Mutations in a nanobody designed against biotin carboxyl carrier protein

The target is the bacterial biotin carboxyl carrier protein of acetyl-CoA carboxylase.

Target sequence: MAVKAQISGVFYRAAGPGEAVFVEVGTLVRKGQTLALLESMKLFSKIKASADGEVAEICVQNEDAVSGGQVLFRLKRL

Starting nanobody (the binder), numbered sequentially along the chain: QVQLAETGGGLVQPGGARTLSCAASESVSSFISMGWYRQAPGKPRELVAEIDSNGSTIYGDSLKGRFTISRDNAANTVNLQMNNLAPEDTALYYCNAAIVRRRRLYEYWGQGTQVTVSS

Predicted starting complex, target first:
């Protein structure tokens, strides 16, 4: 199950600089849980889990530029 | 410090309806998301509904389309319309909001309002 960027922007793995990442591979997540932040044109939005599951893959790195529709996370249902 | 206050809870009969409101100490347009979670005794807190700054919404899987979240900028509230309530909807309902300041995400929670569905 893929979690995709809705728009182009910059990907962040944590709430802020120096903060712990929201999730790692293996983290159990609930639908709606914040996985990352996306910054586009200085506006932020949350990247949220689309379902309950486990983070199977983190497809991009912190501070990467991403395109709309790009896969950011893969979740597996448990 | 952001403060969130829930209102609208109480006792309701099965099949009934109720609107919860969350008032914020800052403009609701300042938050990147606002939403509702609920927690029943002995169960983990679960997503009910969330609305982001562009109006996109996400709902918990167990709601069967009975709940609608909306933002009211004039009243400075985020509201949850709950219809066709059933005993399984009995829970403490929490308002949640997120804001970004100085490139850091902050989250805030209200104290909760109890909704009890019983005959």
């Amino acid at each position: 199950m893929a979690v995709k960027a809705q728009i182009s922007g910059v990907f962040y793995r944590a709430a802020g600089p120096g903060e712990a990442v929201f999730v790692e591979v293996g983290t159990l997540v609930r639908k709606g849980q914040t996985l990352a932040l996306l910054e586009s044109m200085k506006l932020f939005s949350k990247i949220k889990a689309s379902a309950d599951g486990e983070v199977a893959e983190i497809c991009v790195q912190n501070e990467d530029a991403v395109s709309g529709g790009q896969v950011l996370f893969r979740l597996k249902r448990l | 410090q952001v403060q969130l206050a829930e209102t609208g809870g109480g006792l309701v009969q099965p099949g009934g309806a109720r609107t919860l409101s969350c008032a914020a100490s800052e403009s609701v347009s300042s938050f990147i998301s606002m939403g509702w979670y609920r927690q029943a005794p002995g169960k983990p807190r679960e997503l009910v509904a969330e609305i982001d700054s562009n109006g996109s919404t996400i709902y918990g899987d167990s709601l069967k389309g009975r709940f609608t979240i909306s933002r009211d900028n004039a009243a400075n509230t985020v509201n949850l319309q709950m219809n066709n309530l059933a005993p399984e909807d009995t829970a403490l309902y929490y308002c949640n909001a997120a804001i970004v300041r100085r490139r850091r995400l902050y989250e805030y929670w209200g104290q909760g309002t109890q909704v009890t569905v019983s005959s």

All structures and changes in binding described here are computed predictions, and none has been confirmed by measurement.

1. The I32L mutation is predicted to make the binder bind the target much worse than the starting design does. Ile32, in CDR1, rests against the target's Ser45 and Lys46. Leucine keeps these contacts and adds target Phe44, while the binder's framework residue Pro44 loses touch with target Arg30. Moving the side-chain branch outward may shift how the binder sits. The starting design remains the running best.

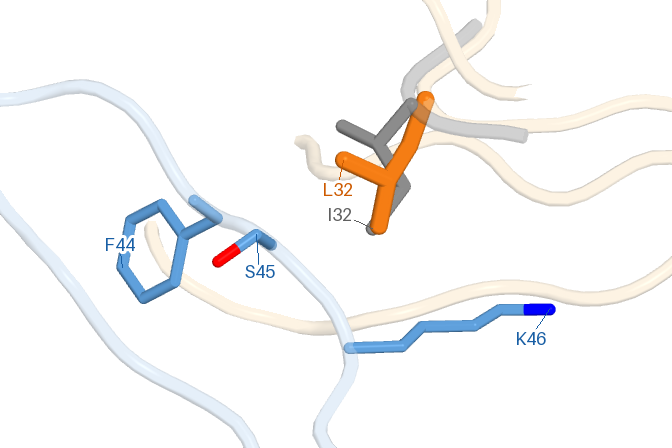
I32L beside target Phe44, Ser45 and Lys46, with the old side chain in gray, the new one in orange and target residues in blue. In every panel, a dashed line is a polar contact in that particular model; the discussion ignores those that don't recur across predictions.

2. Bearing E50Q, the binder is expected to bind far less strongly. Glu50, in CDR2, forms salt bridges with the target's Lys46 and Lys48. Glutamine has nearly the same shape but no charge, and the mutant cannot be placed reliably on the target. This suggests that the negative charge helps anchor the complex, and Glu50 stays.

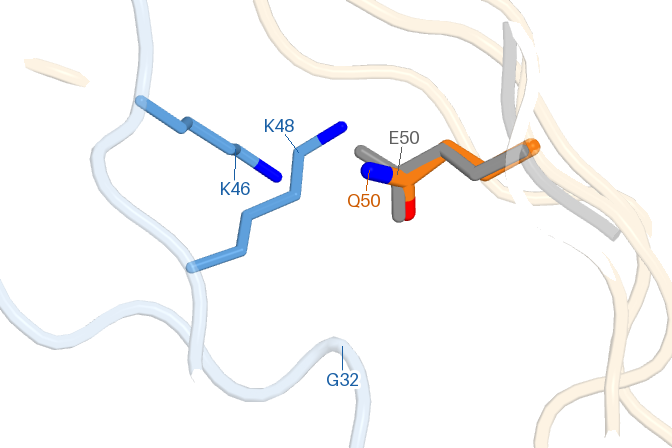
E50Q with target Gly32, Lys46 and Lys48.

3. Calculations indicate that R103W disfavors complex formation. Arg103, in CDR3, lies against the target's Phe44, and tryptophan touches both Phe44 and target Glu39. The contact is broader, but a neutral ring is probably a poorer neighbor for that acidic residue than a flexible, positive side chain. Arginine is retained.

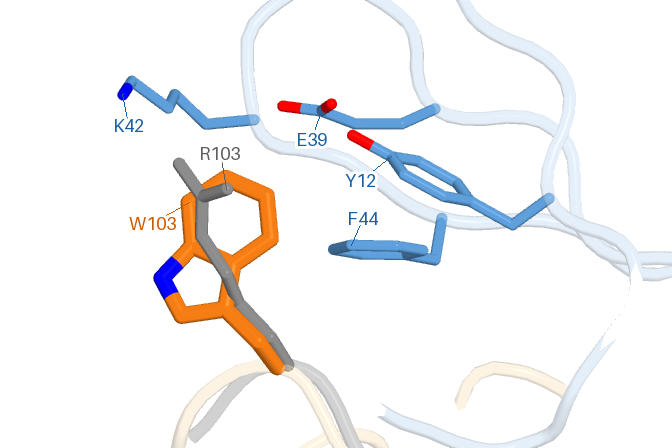
R103W with target Tyr12, Glu39, Lys42 and Phe44.

4. E50Y makes predicted binding much worse. Tyrosine removes the CDR2 carboxylate that pairs with target Lys46 and Lys48, and the mutant's position on the target is uncertain. Its bulk may contribute, but lost charge is the explanation it shares with E50Q. The running best is unchanged.

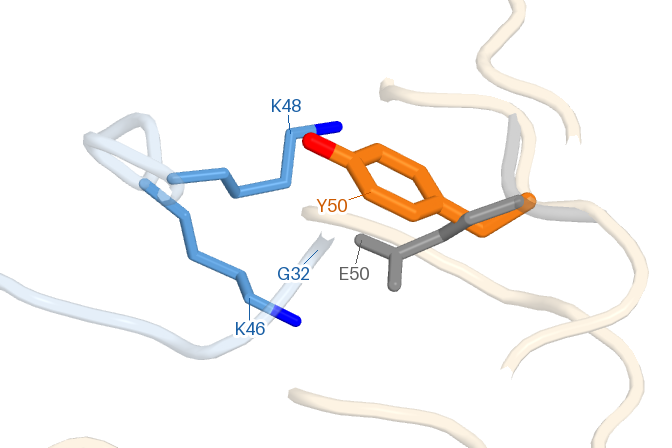
E50Y, laid onto the earlier design's pose, with target Gly32, Lys46 and Lys48.

5. With I32F, the binder is predicted to bind far less strongly. A large, rigid ring replaces the isoleucine that meets target Ser45 and Lys46, and no dependable model of the complex emerges. Together with I32L, this suggests that hydrophobicity alone is insufficient here and that shape matters. The mutation is dropped.

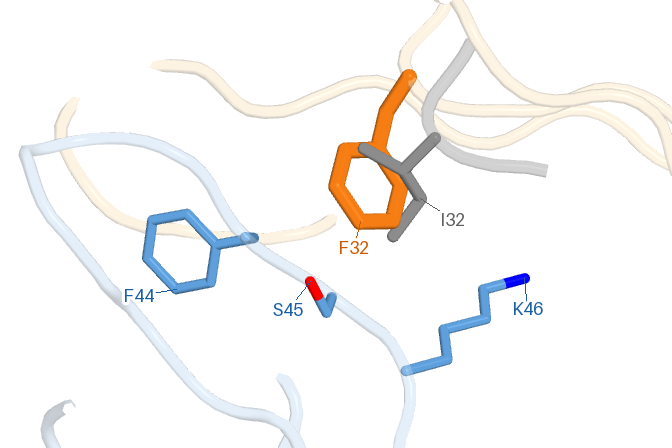
I32F with target Phe44, Ser45 and Lys46.

6. Calculations indicate that I58M favors complex formation. Ile58, in CDR2, contacts the target's Lys31, and methionine keeps that contact while extending to target Lys48. Lysine has a hydrocarbon stretch below its charged tip, and a long, flexible, nonpolar side chain is plausibly well suited to lying along it. This mutant becomes the running best.

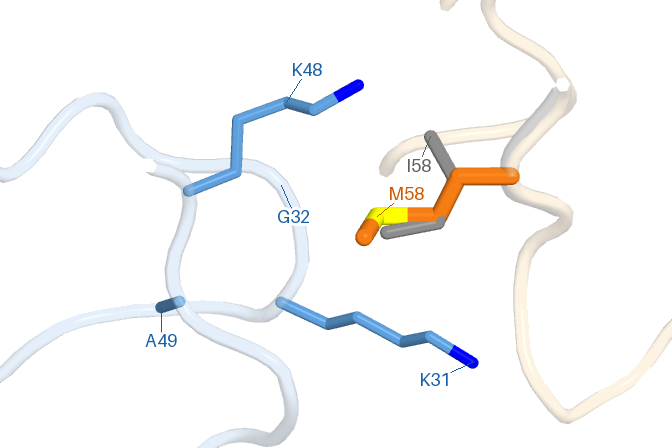
I58M with target Lys31, Gly32, Lys48 and Ala49.

7. I32E, made on the Met58 design, is predicted to make binding much worse. In this running best, Ile32 touches target Phe44 as well as Ser45 and Lys46. Glutamate might seem a natural partner for the lysine, yet the mutant has no well-defined bound arrangement. The site appears to need a close nonpolar fit more than another charge, and Ile32 stays.

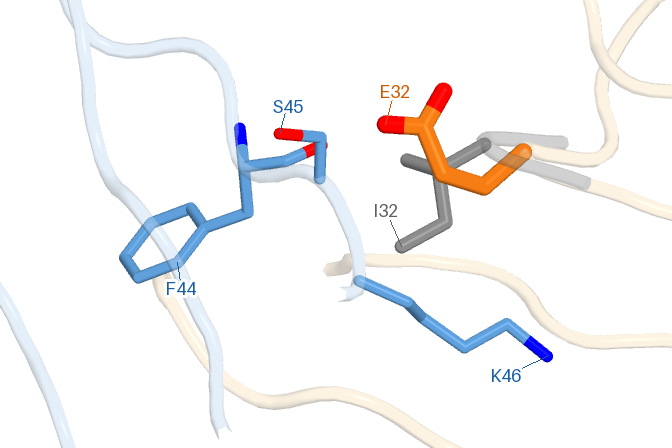
I32E with target Phe44, Ser45 and Lys46.

8. Bearing I32L, now alongside Met58, the binder is expected to bind less strongly than the running best. Leucine touches the same target residues as isoleucine, namely Phe44, Ser45 and Lys46, so the contacts do not explain the loss. The direction agrees with the earlier leucine mutant and hints at a preference for isoleucine's shape. The mutation is again set aside.

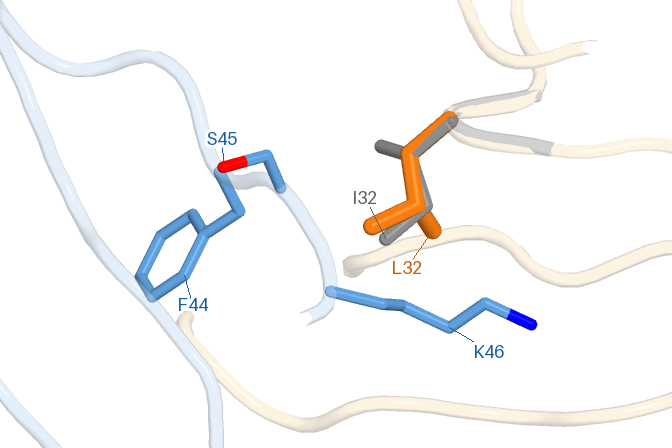
I32L in the Met58 design, with target Phe44, Ser45 and Lys46.

9. Calculations indicate that D52V strongly disfavors complex formation. In the running best, Asp52 of CDR2 forms a salt bridge with target Lys48, whereas valine makes no lasting contact with the target. The binder's Glu50 also loses its salt bridge to Lys46, Met58 leaves Lys48, and Ile32 leaves Ser45. New packing appears, with binder Glu50 against Lys48, Asp61 against Lys31 and Leu105 against Lys46, but evidently does not compensate. Asp52 seems to support the surrounding interface and is kept.

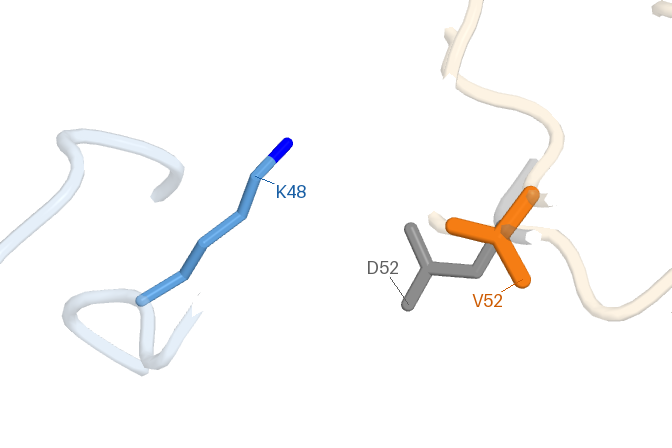
D52V with target Lys48.

10. V100N leaves the binder with much worse predicted binding. Val100, in CDR3, sits against the target's Phe44. Asparagine still reaches the ring, but a polar amide is probably a poor substitute for valine's methyl groups on an aromatic surface. The binder's Ile32 and Arg104 also lose contact with target Ser45 and Gly16, respectively. The running best keeps valine.

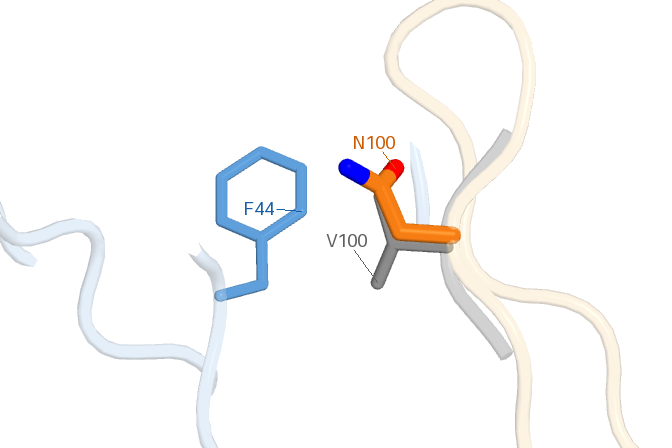
V100N with target Phe44.

11. With M58T, the binder is predicted to bind less strongly. Threonine makes a hydrogen bond to target Lys48 but gives up methionine's packing against Lys31 and Lys48. An exposed hydrogen bond competes with water and may be worth less than the nonpolar contact it replaces. Like the original isoleucine, threonine also has less reach than methionine, which is retained.

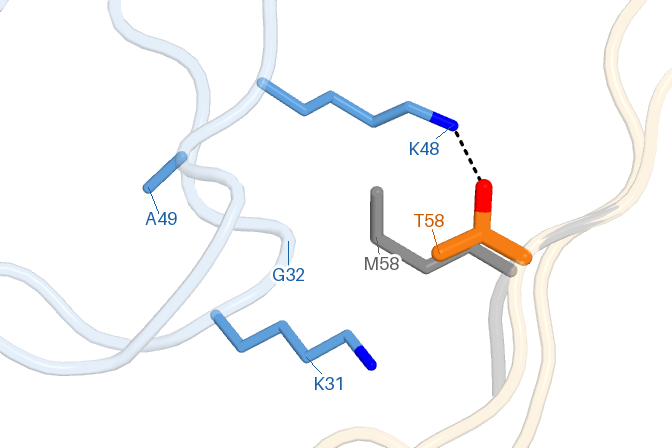
M58T with target Lys31, Gly32, Lys48 and Ala49.

12. Calculations indicate that L105W strongly disfavors complex formation. Leu105, in CDR3, makes a backbone-to-backbone hydrogen bond with target Ala15 and nestles against Ala15, Phe22 and Leu37. Tryptophan preserves all of this, but elsewhere the binder's Glu107 loses its salt bridge to target Lys46, Ile32 leaves Ser45, and Arg104 leaves Gly16. The double ring may be too bulky to fit without displacing its neighbors. It is not carried forward.

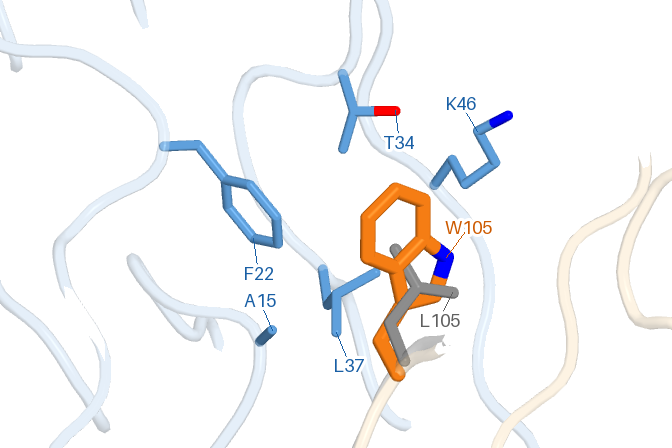
L105W with target Ala15, Phe22, Thr34, Leu37 and Lys46.

13. R104K is predicted to make the binder bind the target about as well as before. Arg104, in CDR3, touches target Gly16 and Glu19 and forms a salt bridge with the latter, and lysine reproduces these interactions. A long, positive side chain of either kind appears sufficient. With no clear gain, the running best keeps arginine.

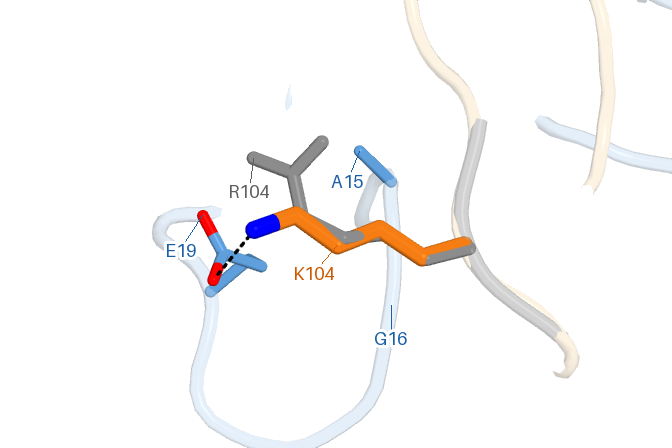
R104K with target Ala15, Gly16 and Glu19.

14. Bearing N54D, the binder is expected to bind more strongly. Neither asparagine nor aspartate at this CDR2 position stays in touch with the target, so direct contacts do not account for the gain. One possibility is longer-range attraction, since the mutation adds negative charge to a loop that faces target lysines. The mutant, carrying Asp54 and Met58, becomes the running best.

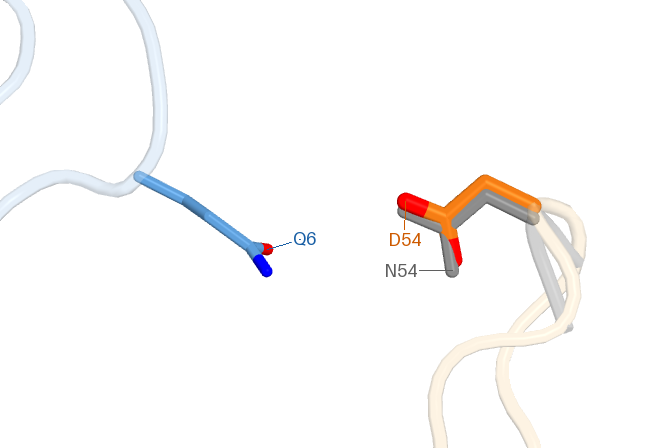
N54D with target Gln6.

15. Calculations indicate that R104N disfavors complex formation. The shorter, neutral asparagine loses the salt bridge to target Glu19 and only grazes Ala15, Gly16, Pro17 and Glu19. Given that lysine is tolerated, the loss most likely reflects the missing charge and reach. Arg104 stays.

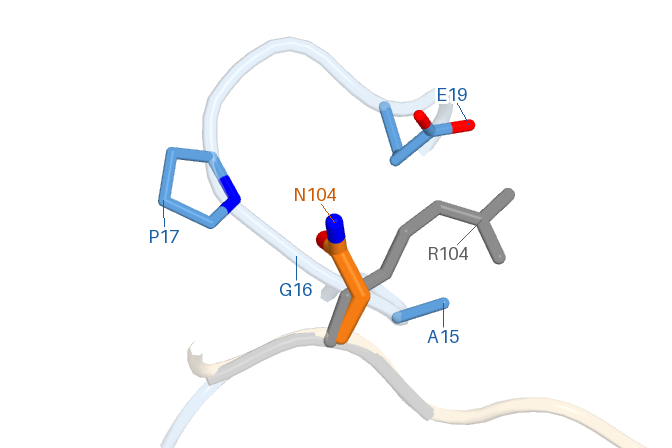
R104N with target Ala15, Gly16, Pro17 and Glu19.

16. D52G makes predicted binding much worse. Glycine removes the salt bridge to target Lys48 and offers no persistent contact in its place. It may also loosen CDR2, but valine gives a similarly large loss, so the missing carboxylate is the simpler explanation. The running best is unchanged.

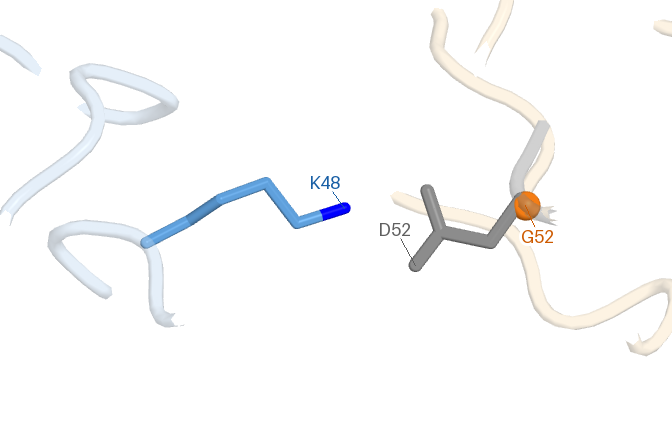
D52G with target Lys48.

17. With L105F, the binder is predicted to bind more strongly. Phenylalanine keeps the backbone hydrogen bond to target Ala15 and the packing against Ala15, Phe22 and Leu37, and it also reaches Lys46. The binder's Arg104 loses contact with target Gly16, and Glu107 loses its salt bridge to Lys46. Both losses also occur with tryptophan, so they alone are unlikely to explain that mutant's outcome. A single ring plausibly fills this hydrophobic patch better than leucine while avoiding the bulk of tryptophan. This mutant becomes the running best.

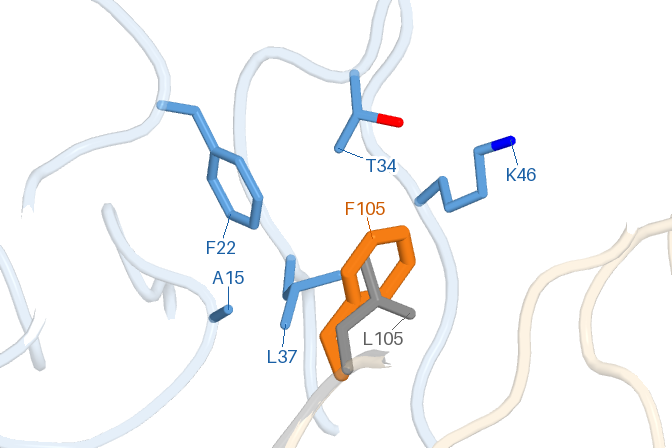
L105F with target Ala15, Phe22, Thr34, Leu37 and Lys46.

The best design overall carries N54D, I58M and L105F. It is predicted to bind much more strongly than the starting design, and its interface is modelled with confidence.

Final sequence: QVQLAETGGGLVQPGGARTLSCAASESVSSFISMGWYRQAPGKPRELVAEIDSDGSTMYGDSLKGRFTISRDNAANTVNLQMNNLAPEDTALYYCNAAIVRRRRFYEYWGQGTQVTVSS

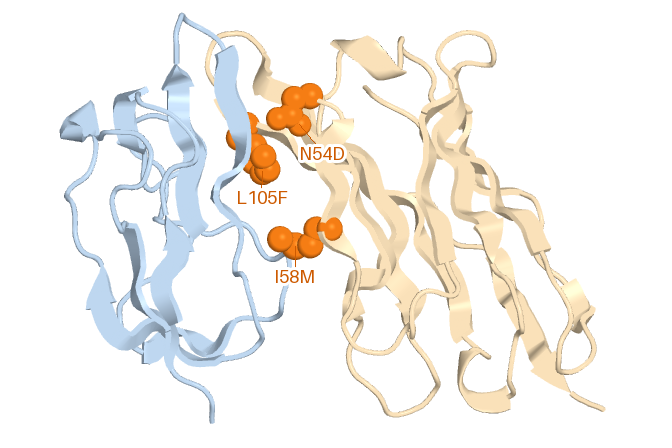
The final complex, with the target in pale blue, the binder in pale orange and the side chains that differ from the start as orange spheres.

Against this target, the predictions favor a binder that meets Lys46 and Lys48 with acidic side chains. The binder's Glu50 and Asp52 carry this part of the interface, and every uncharged replacement tried causes a large predicted loss. Aspartate at nearby position 54 also helps, for a reason that remains uncertain. Position 58 is best served by a long nonpolar side chain spanning target Lys31 and Lys48. In the final model, binder Ser33 hydrogen-bonds to Lys46, and target Lys31 is further held by Leu47, the backbone of Tyr59 and a salt bridge from Asp61, although these positions are untested.

The predictions also favor nonpolar side chains of closely matched size: isoleucine at binder position 32 against target Ser45 and Lys46, valine at 100 against Phe44, and phenylalanine at 105 against Ala15, Phe22 and Leu37. The target's acidic residues are best met by positive charges in CDR3. Arginine or lysine at 104 pairs with target Glu19, and in the final model Arg103 forms a salt bridge with target Glu39 and a hydrogen bond with Tyr12.

The changes to avoid, on these predictions, are removing the charge at binder positions 50, 52, 103 or 104, exchanging Ile32 for leucine, phenylalanine or glutamate, placing short polar side chains at 58 or 100, and enlarging position 105 to tryptophan.